Interviewer: The target is a LexA family protein from Bacillota, or possibly one domain of it: MNEFTLTADFGMTASDDGFIQYGIHPGDTIMFKKSEDFPVNGSIVAVIIDDGPITLKRISFYGDSLDCYLEGGSSRVAPIFISHAEYGRLKVLGVAVSVIHSLAPAEE

The starting design is a 72-residue minibinder: SKLSFEEAYEKEKELVEEFKKKRKPDGNSIRTYIYRMYPLENEVADTITEEEKEKFEDLKDELLEAYKKKKQ

In silico complex, binder last:
């Protein structure tokens, strides 16, 4: 009999519906791993940009470019372009590794 | 306490030398090394001279040049 094991460093509650296409619904707990590596293409990250608030972004790259785009949860939020010369604007707190849905009835 | 310029510079130089040892780095490797250098610089940013800032830029140039050579 195998035990179900989850490893992560911290969690955050999803506050909007911008990442539903990735299986993240409002109220879900998103679990993150801290890493010294730069996030890989398609990662969902907890990140601070320009000393702003902690935000959830999806990171992507085009082709061989070292530059990246950070996409918000809503289709109405324009992607943020980050040149590799501007990586100093970013503080990546962690990369999302799992989502926990509550199976308990919602409280009213 | 916080890092001095010399400590931050030496740690960045170690990162550049570590990257140079990689046999076939991928694109995420170079991004990782660029990303790791900025926290070291940020820790000393309010106390360093313009000449010292240029030394950090020289290290980033050295890193990018090494990456270009490995792509060939």
């Amino acid at each position: 009999m195998n035990e179900f094991t989850l490893t992560a460093d911290f969690g955050m509650t999803a506050s909007d519906d911008g990442f539903i296409q990735y299986g993240i619904h409002p109220g879900d707990t998103i679990m993150f791993k801290k890493s010294e590596d730069f996030p890989v293409n398609g990662s969902i990250v907890a990140v601070i940009i320009d000393d702003g608030p902690i935000t959830l972004k999806r990171i992507s790259f085009y082709g061989d470019s070292l530059d990246c785009y950070l996409e918000g949860g809503s289709s109405r939020v324009a992607p943020i372009f980050i040149s590799h010369a501007e990586y100093g604007r970013l503080k990546v707190l962690g990369v999302a590794v799992s989502v926990i849905h509550s199976l308990a009835p919602a409280e009213e | 306490s916080k890092l001095s310029f010399e400590e931050a510079y030496e740690k960045e130089k170690e990162l550049v030398e570590e990257f140079k040892k990689k046999r076939k780095p991928d694109g995420n490797s170079i991004r990782t090394y660029i990303y790791r250098m900025y926290p070291l610089e940020n820790e000393v940013a309010d106390t360093i001279t313009e000449e010292e800032k240029e030394k950090f830029e020289d290290l980033k140039d050295e890193l990018l040049e090494a990456y270009k050579k490995k792509k060939q």

How does it sit on the target?

Designer: Its second helix lies across several target loops and a short helical stretch. Binder residues I30, R31, I34 and Y35 cover a largely nonpolar patch that includes the target's F38, F61, L66, Y87, L90 and V92. The binder's N28, R31, T32, Y35, R36 and Y38 hydrogen-bond to the target backbone, and Y67, from its third helix, rests against target L66. All structures and binding effects here are predicted by computer rather than measured in a laboratory.

Interviewer: Each candidate is compared with the best design so far, the template. What does the replacement N42Y, in the second helix, do?

Designer: Predicted affinity decreases. Asparagine only grazes target G88, whereas tyrosine lies against it. The added contact doesn't explain the loss, though a bulky ring may suit this spot less well than a small polar group.

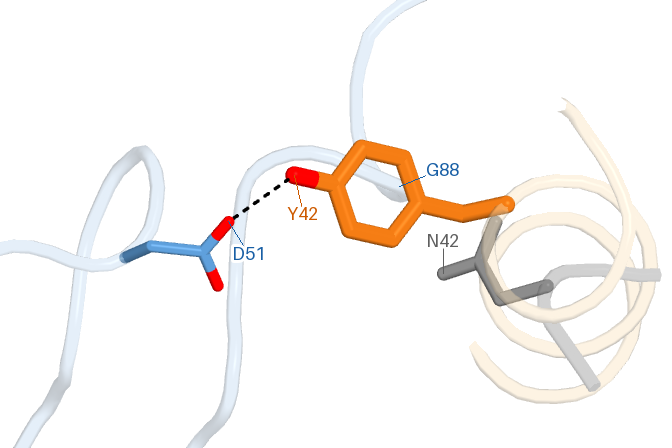
N42Y near target D51 and G88, with the old side chain in gray, the new one in orange and target residues in blue. Each close-up shows one of several predicted models, with close polar atoms joined by dashes; the description keeps to bonds found in a majority of the models.

Interviewer: And I30M, earlier in that helix?

Designer: It scores about level with the template. Isoleucine and methionine both lean on target L66, so either nonpolar chain seems to serve. I30 stays.

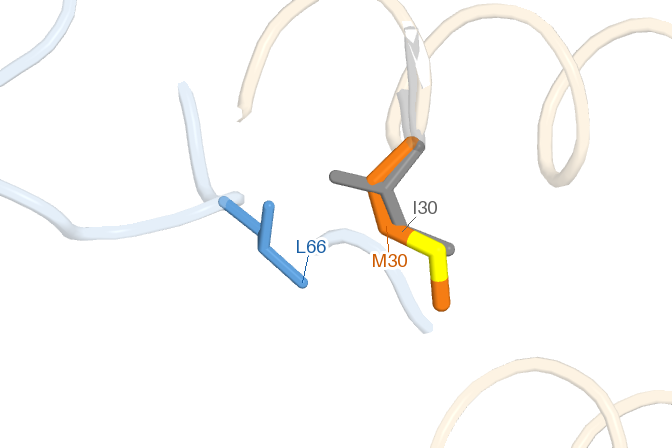
I30M beside target L66.

Interviewer: What about G27R, near the start of the helix?

Designer: Predicted affinity is essentially unchanged. Glycine hardly reaches target L66, while arginine rests on L66 and D64 and forms a salt bridge with the latter. Binder R31 also gains a hydrogen bond to the backbone of target L66. The cost of immobilizing a long, charged chain and stripping away its water may cancel those gains.

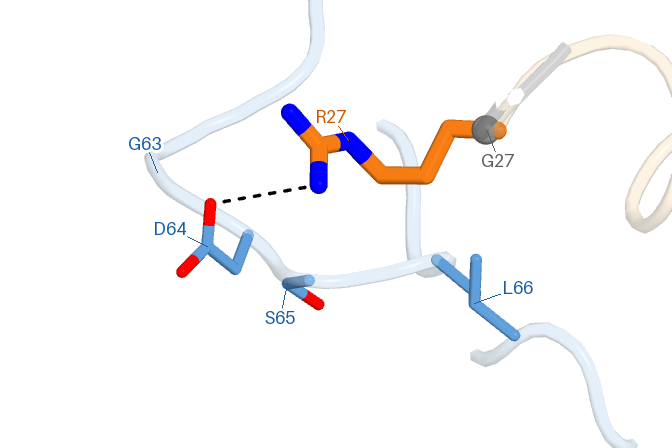
G27R beside target G63, D64, S65 and L66.

Interviewer: How does R36Y, in the middle of the helix, fare?

Designer: It scores below the template. Tyrosine keeps the hydrogen bond to the backbone of target E36 and presses against that residue, but the salt bridge with target D37 disappears. Binder Y38 also loses contact with target Y87. This acidic loop probably prefers a positively charged partner.

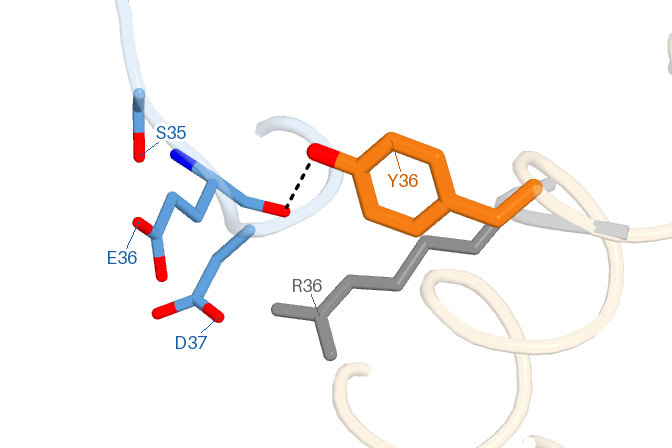
R36Y with target S35, E36 and D37.

Interviewer: Over in the third helix, what comes of L64I?

Designer: There is no appreciable change. Leucine only brushes the target's L66 and H84, and isoleucine brushes H84 alone. The position appears too peripheral for this change in branching to matter.

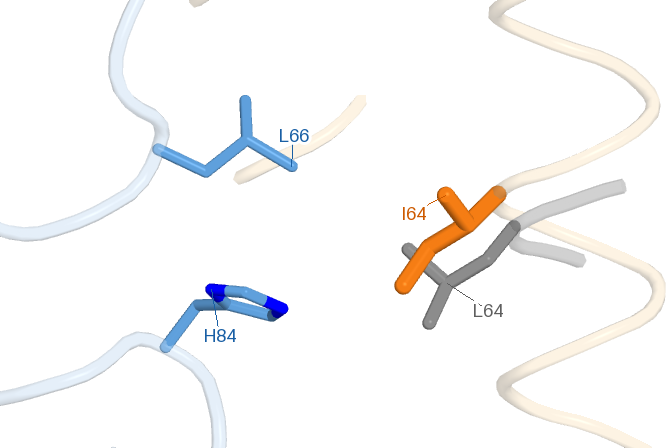
L64I near target L66 and H84.

Interviewer: Back in the second helix, what about N28M?

Designer: Predicted affinity decreases sharply. Asparagine hydrogen-bonds to the backbone of target F38 and touches target V40. With methionine, the binder cannot be placed reliably, so its contacts are unknown. Losing the amide that pairs with the backbone is a plausible cause.

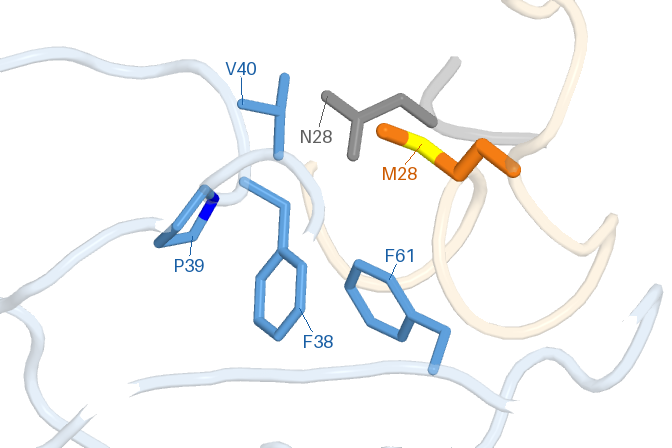
N28M laid onto the template's pose, with target F38, P39, V40 and F61.

Interviewer: What happens with Y35Q, midway along that helix?

Designer: The candidate scores far below the template. Tyrosine nestles among the target's F38, Y87, L90 and V92 and hydrogen-bonds to the backbone of V92. Glutamine retains only the contact with F38. A flexible polar chain apparently cannot stand in for the broad ring in this nonpolar cluster.

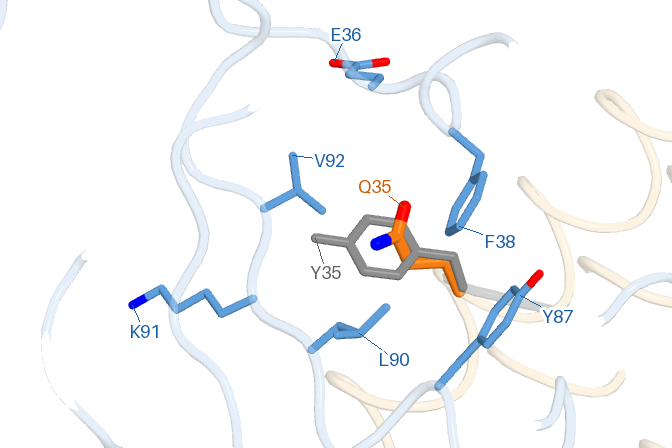
Y35Q among target residues including F38, Y87, L90 and V92.

Interviewer: And leucine in place of the glycine, G27L?

Designer: Predicted affinity increases, and this candidate becomes the template. Glycine's faint touch on target L66 gives way to leucine lying against target D64, although binder N28 loses its contact with target V40. Arginine also reaches D64 without benefit, so contact alone is not enough. Leucine may cover the loop at less cost in lost mobility and hydration, while also favoring a helix more than glycine does.

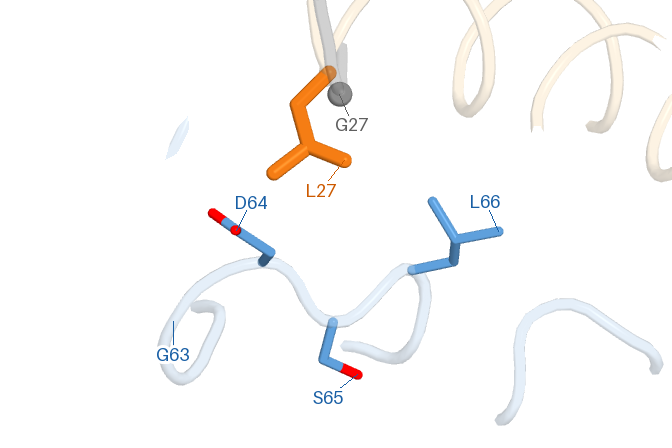
G27L beside the target loop from G63 to L66.

Interviewer: With L27 in place, what does K22M do in the loop before that helix?

Designer: It scores much the same as the template. Neither lysine nor methionine makes lasting contact with the target, which fits the lack of effect. K22 is retained.

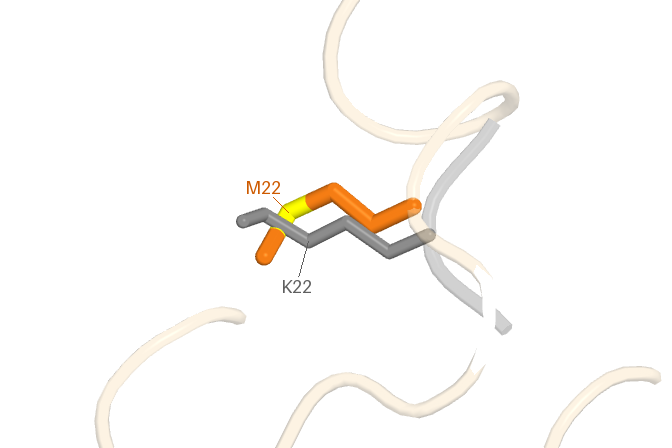
K22M, with no target residue close enough to be drawn.

Interviewer: How about Y35F?

Designer: That replacement decreases predicted affinity. Phenylalanine still meets the target's F38, Y87, L90 and V92, but it has no hydroxyl to bond with the V92 backbone. Because the ring keeps its partners, the result suggests that the hydrogen bond contributes in its own right.

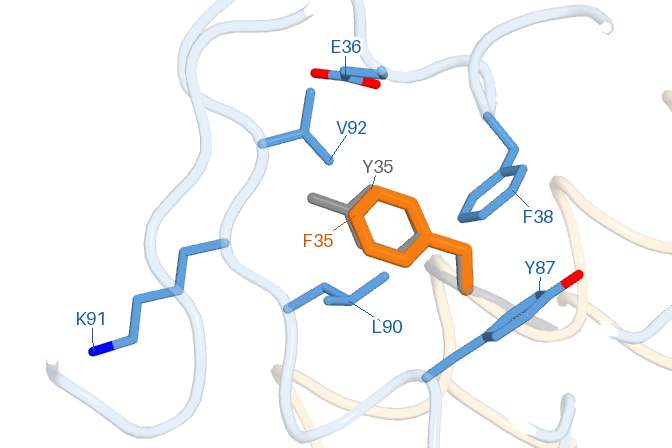
Y35F with target residues including F38, Y87, L90 and V92.

Interviewer: And an aliphatic side chain there, Y35I?

Designer: It scores far below the template. Isoleucine touches the target's F38, Y87 and L90 but loses both the packing and the hydrogen bond at V92. New contacts elsewhere don't compensate: binder L27 meets target L66, binder N28 rests on target F38, and binder R31 bonds to the backbone of target L66. Being nonpolar seems insufficient without the ring's reach and flat shape.

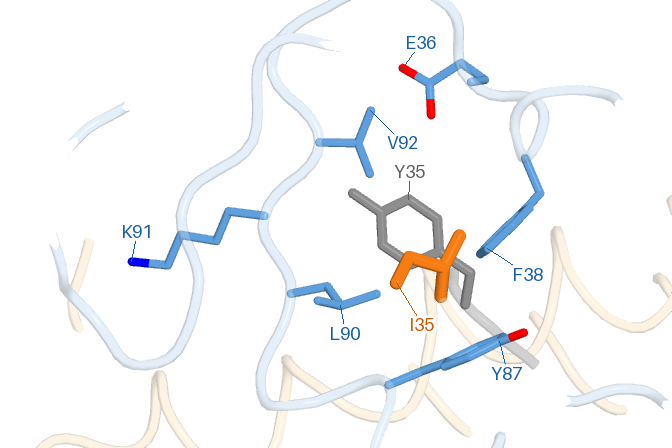
Y35I and its target neighbors, including F38, Y87, L90 and V92.

Interviewer: What does I34T do, one position earlier?

Designer: Predicted affinity decreases. Isoleucine spans the target's H84 and Y87, whereas threonine reaches only Y87, and binder R31 comes away from target L66. Threonine branches similarly but is smaller and polar, so it probably covers those rings less well.

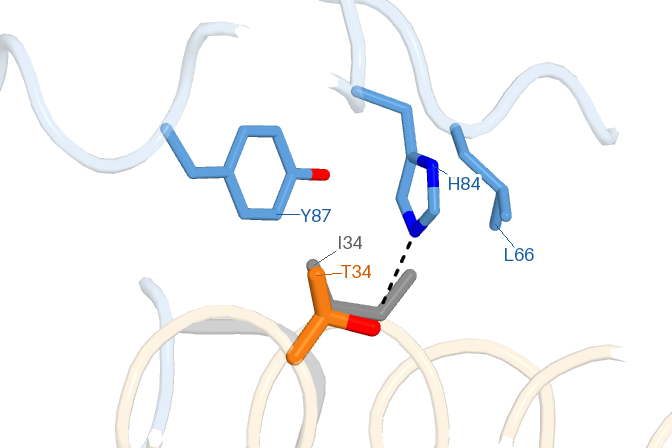
I34T with target L66, H84 and Y87.

Interviewer: And the isomer swap I30L?

Designer: Candidate and template score about alike. Leucine preserves the contact with target L66. Binder L27 gains contact with that residue too, and binder Y38 with target A85, while binder I34 loses target H84. As with methionine, position 30 seems tolerant of a different nonpolar shape. The template keeps isoleucine.

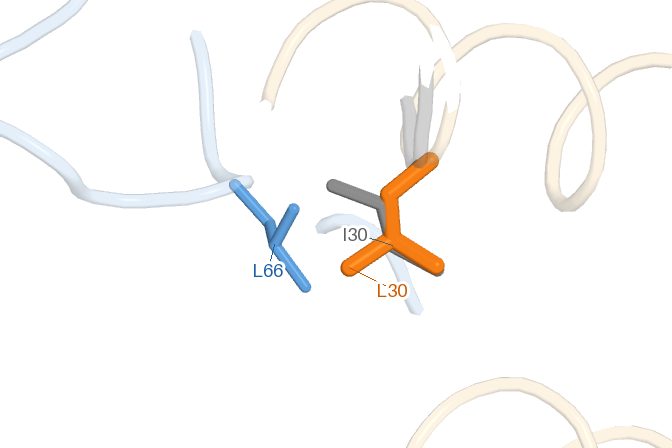
I30L next to target L66.

Interviewer: What is the outcome of Y35N?

Designer: There is a large decrease in predicted affinity. No dependable bound arrangement emerges, so I can't describe asparagine's contacts. It is presumably too short and polar to fill tyrosine's place among the target's F38, Y87 and L90 and still reach V92.

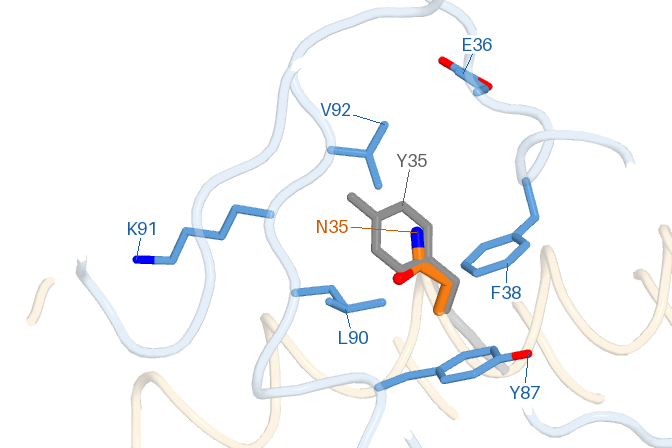
Y35N shown with target residues including F38, Y87, L90 and V92.

Interviewer: How does L27Y compare?

Designer: It scores below the template. Leucine's contact with target D64 goes, and tyrosine finds no stable partner, although binder Y67 settles against target L66. The rigid ring may fit poorly beside this loop, which suggests that leucine's advantage over glycine involves more than bulk.

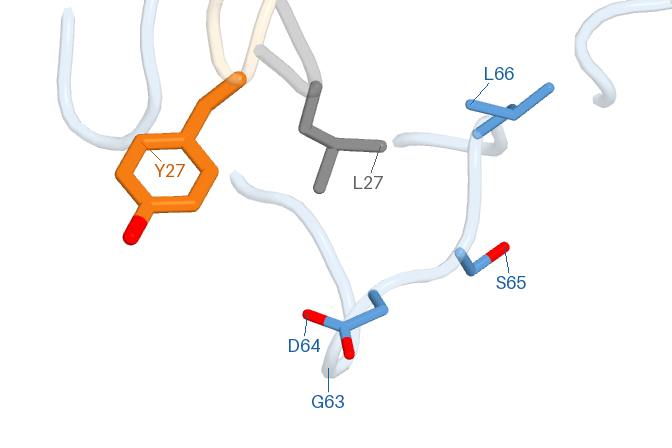
L27Y near target G63, D64, S65 and L66.

Interviewer: What about T32K, also in the second helix?

Designer: Predicted affinity decreases. Lysine still lies against target D37, but forms no salt bridge with it and gives up threonine's hydrogen bond to the backbone of target F38. Binder N28 and R36 lose their bonds to the backbone of target F38 and E36, respectively, and binder R31 loses contact with target L66. The longer chain seems to unsettle the local fit, even though its charge complements the loop.

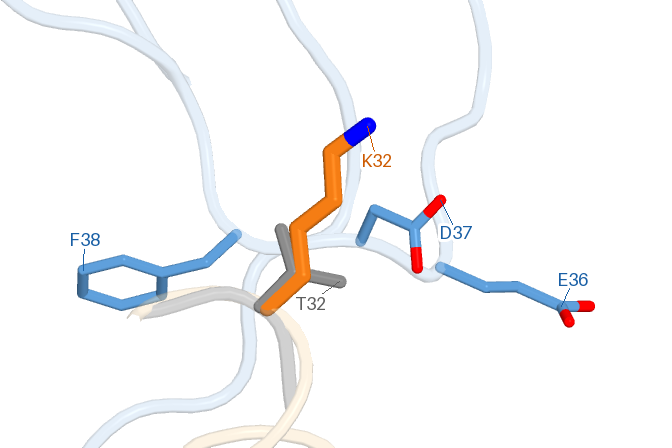
T32K beside target E36, D37 and F38.

Interviewer: And P39N, farther along the helix?

Designer: This candidate scores above the template and takes its place. Proline has no persistent target contact, and asparagine only skims target L90. Binder Y38 gains packing against target A85, but that also happens with I30L to no benefit, so the contacts explain little. Proline lacks the backbone NH that a helix uses for hydrogen bonding, and removing it may let this helix sit better.

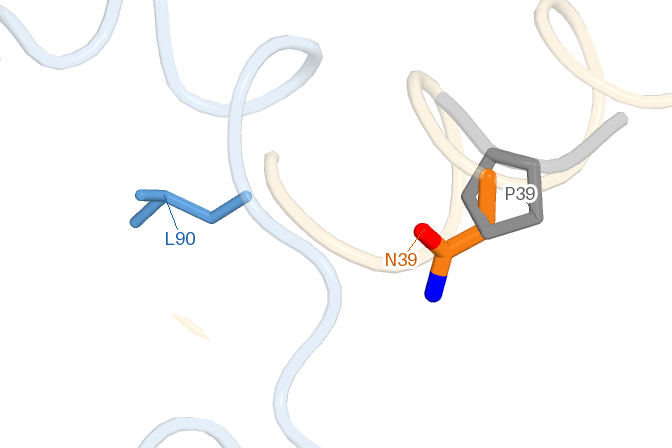
P39N near target L90.

Interviewer: Which design comes out best overall?

Designer: The one carrying G27L and P39N, which scores far above the starting design: SKLSFEEAYEKEKELVEEFKKKRKPDLNSIRTYIYRMYNLENEVADTITEEEKEKFEDLKDELLEAYKKKKQ

Its interface is predicted with confidence. The second helix keeps its original hydrogen bonds to the target backbone, binder L27 rests on target D64, and binder N42 now bonds to the backbone of target G88.

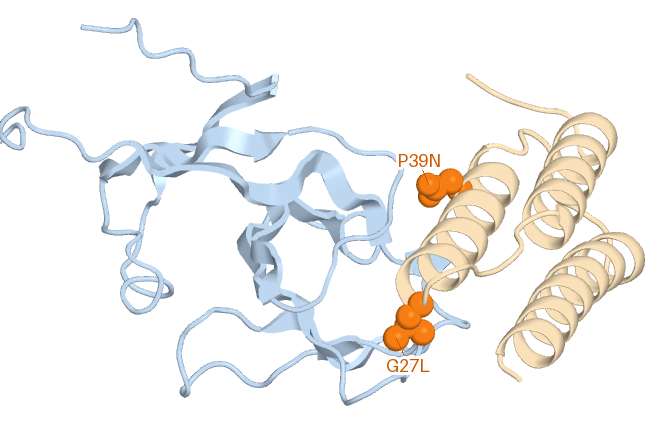
The final complex, with the target in pale blue, the binder in pale orange and the G27L and P39N side chains as orange spheres.

Interviewer: So what does this target want from a binder?

Designer: The predictions favor a helix that covers the nonpolar patch while hydrogen-bonding to the backbone around it. Binder Y35 is central, with its ring among the target's F38, Y87, L90 and V92 and its hydroxyl at the V92 backbone. Dropping the hydroxyl costs predicted affinity, and the nonaromatic replacements cost far more. Also favored on the binder are short polar side chains at N28 and T32 for the backbone of target F38, a positive R36 for target D37, and a nonpolar I34 against target H84 and Y87. Binder R31 and Y38 make broad contacts, but no candidate tests them.

Toward the edges of the binder's interface, the predictions prefer leucine at 27 and asparagine over proline at 39, while 30 accepts isoleucine, leucine or methionine. They argue against tyrosine at 27, 36 or 42, against a small polar residue at 34, and against long chains that sacrifice the hydrogen bonds at 28 and 32.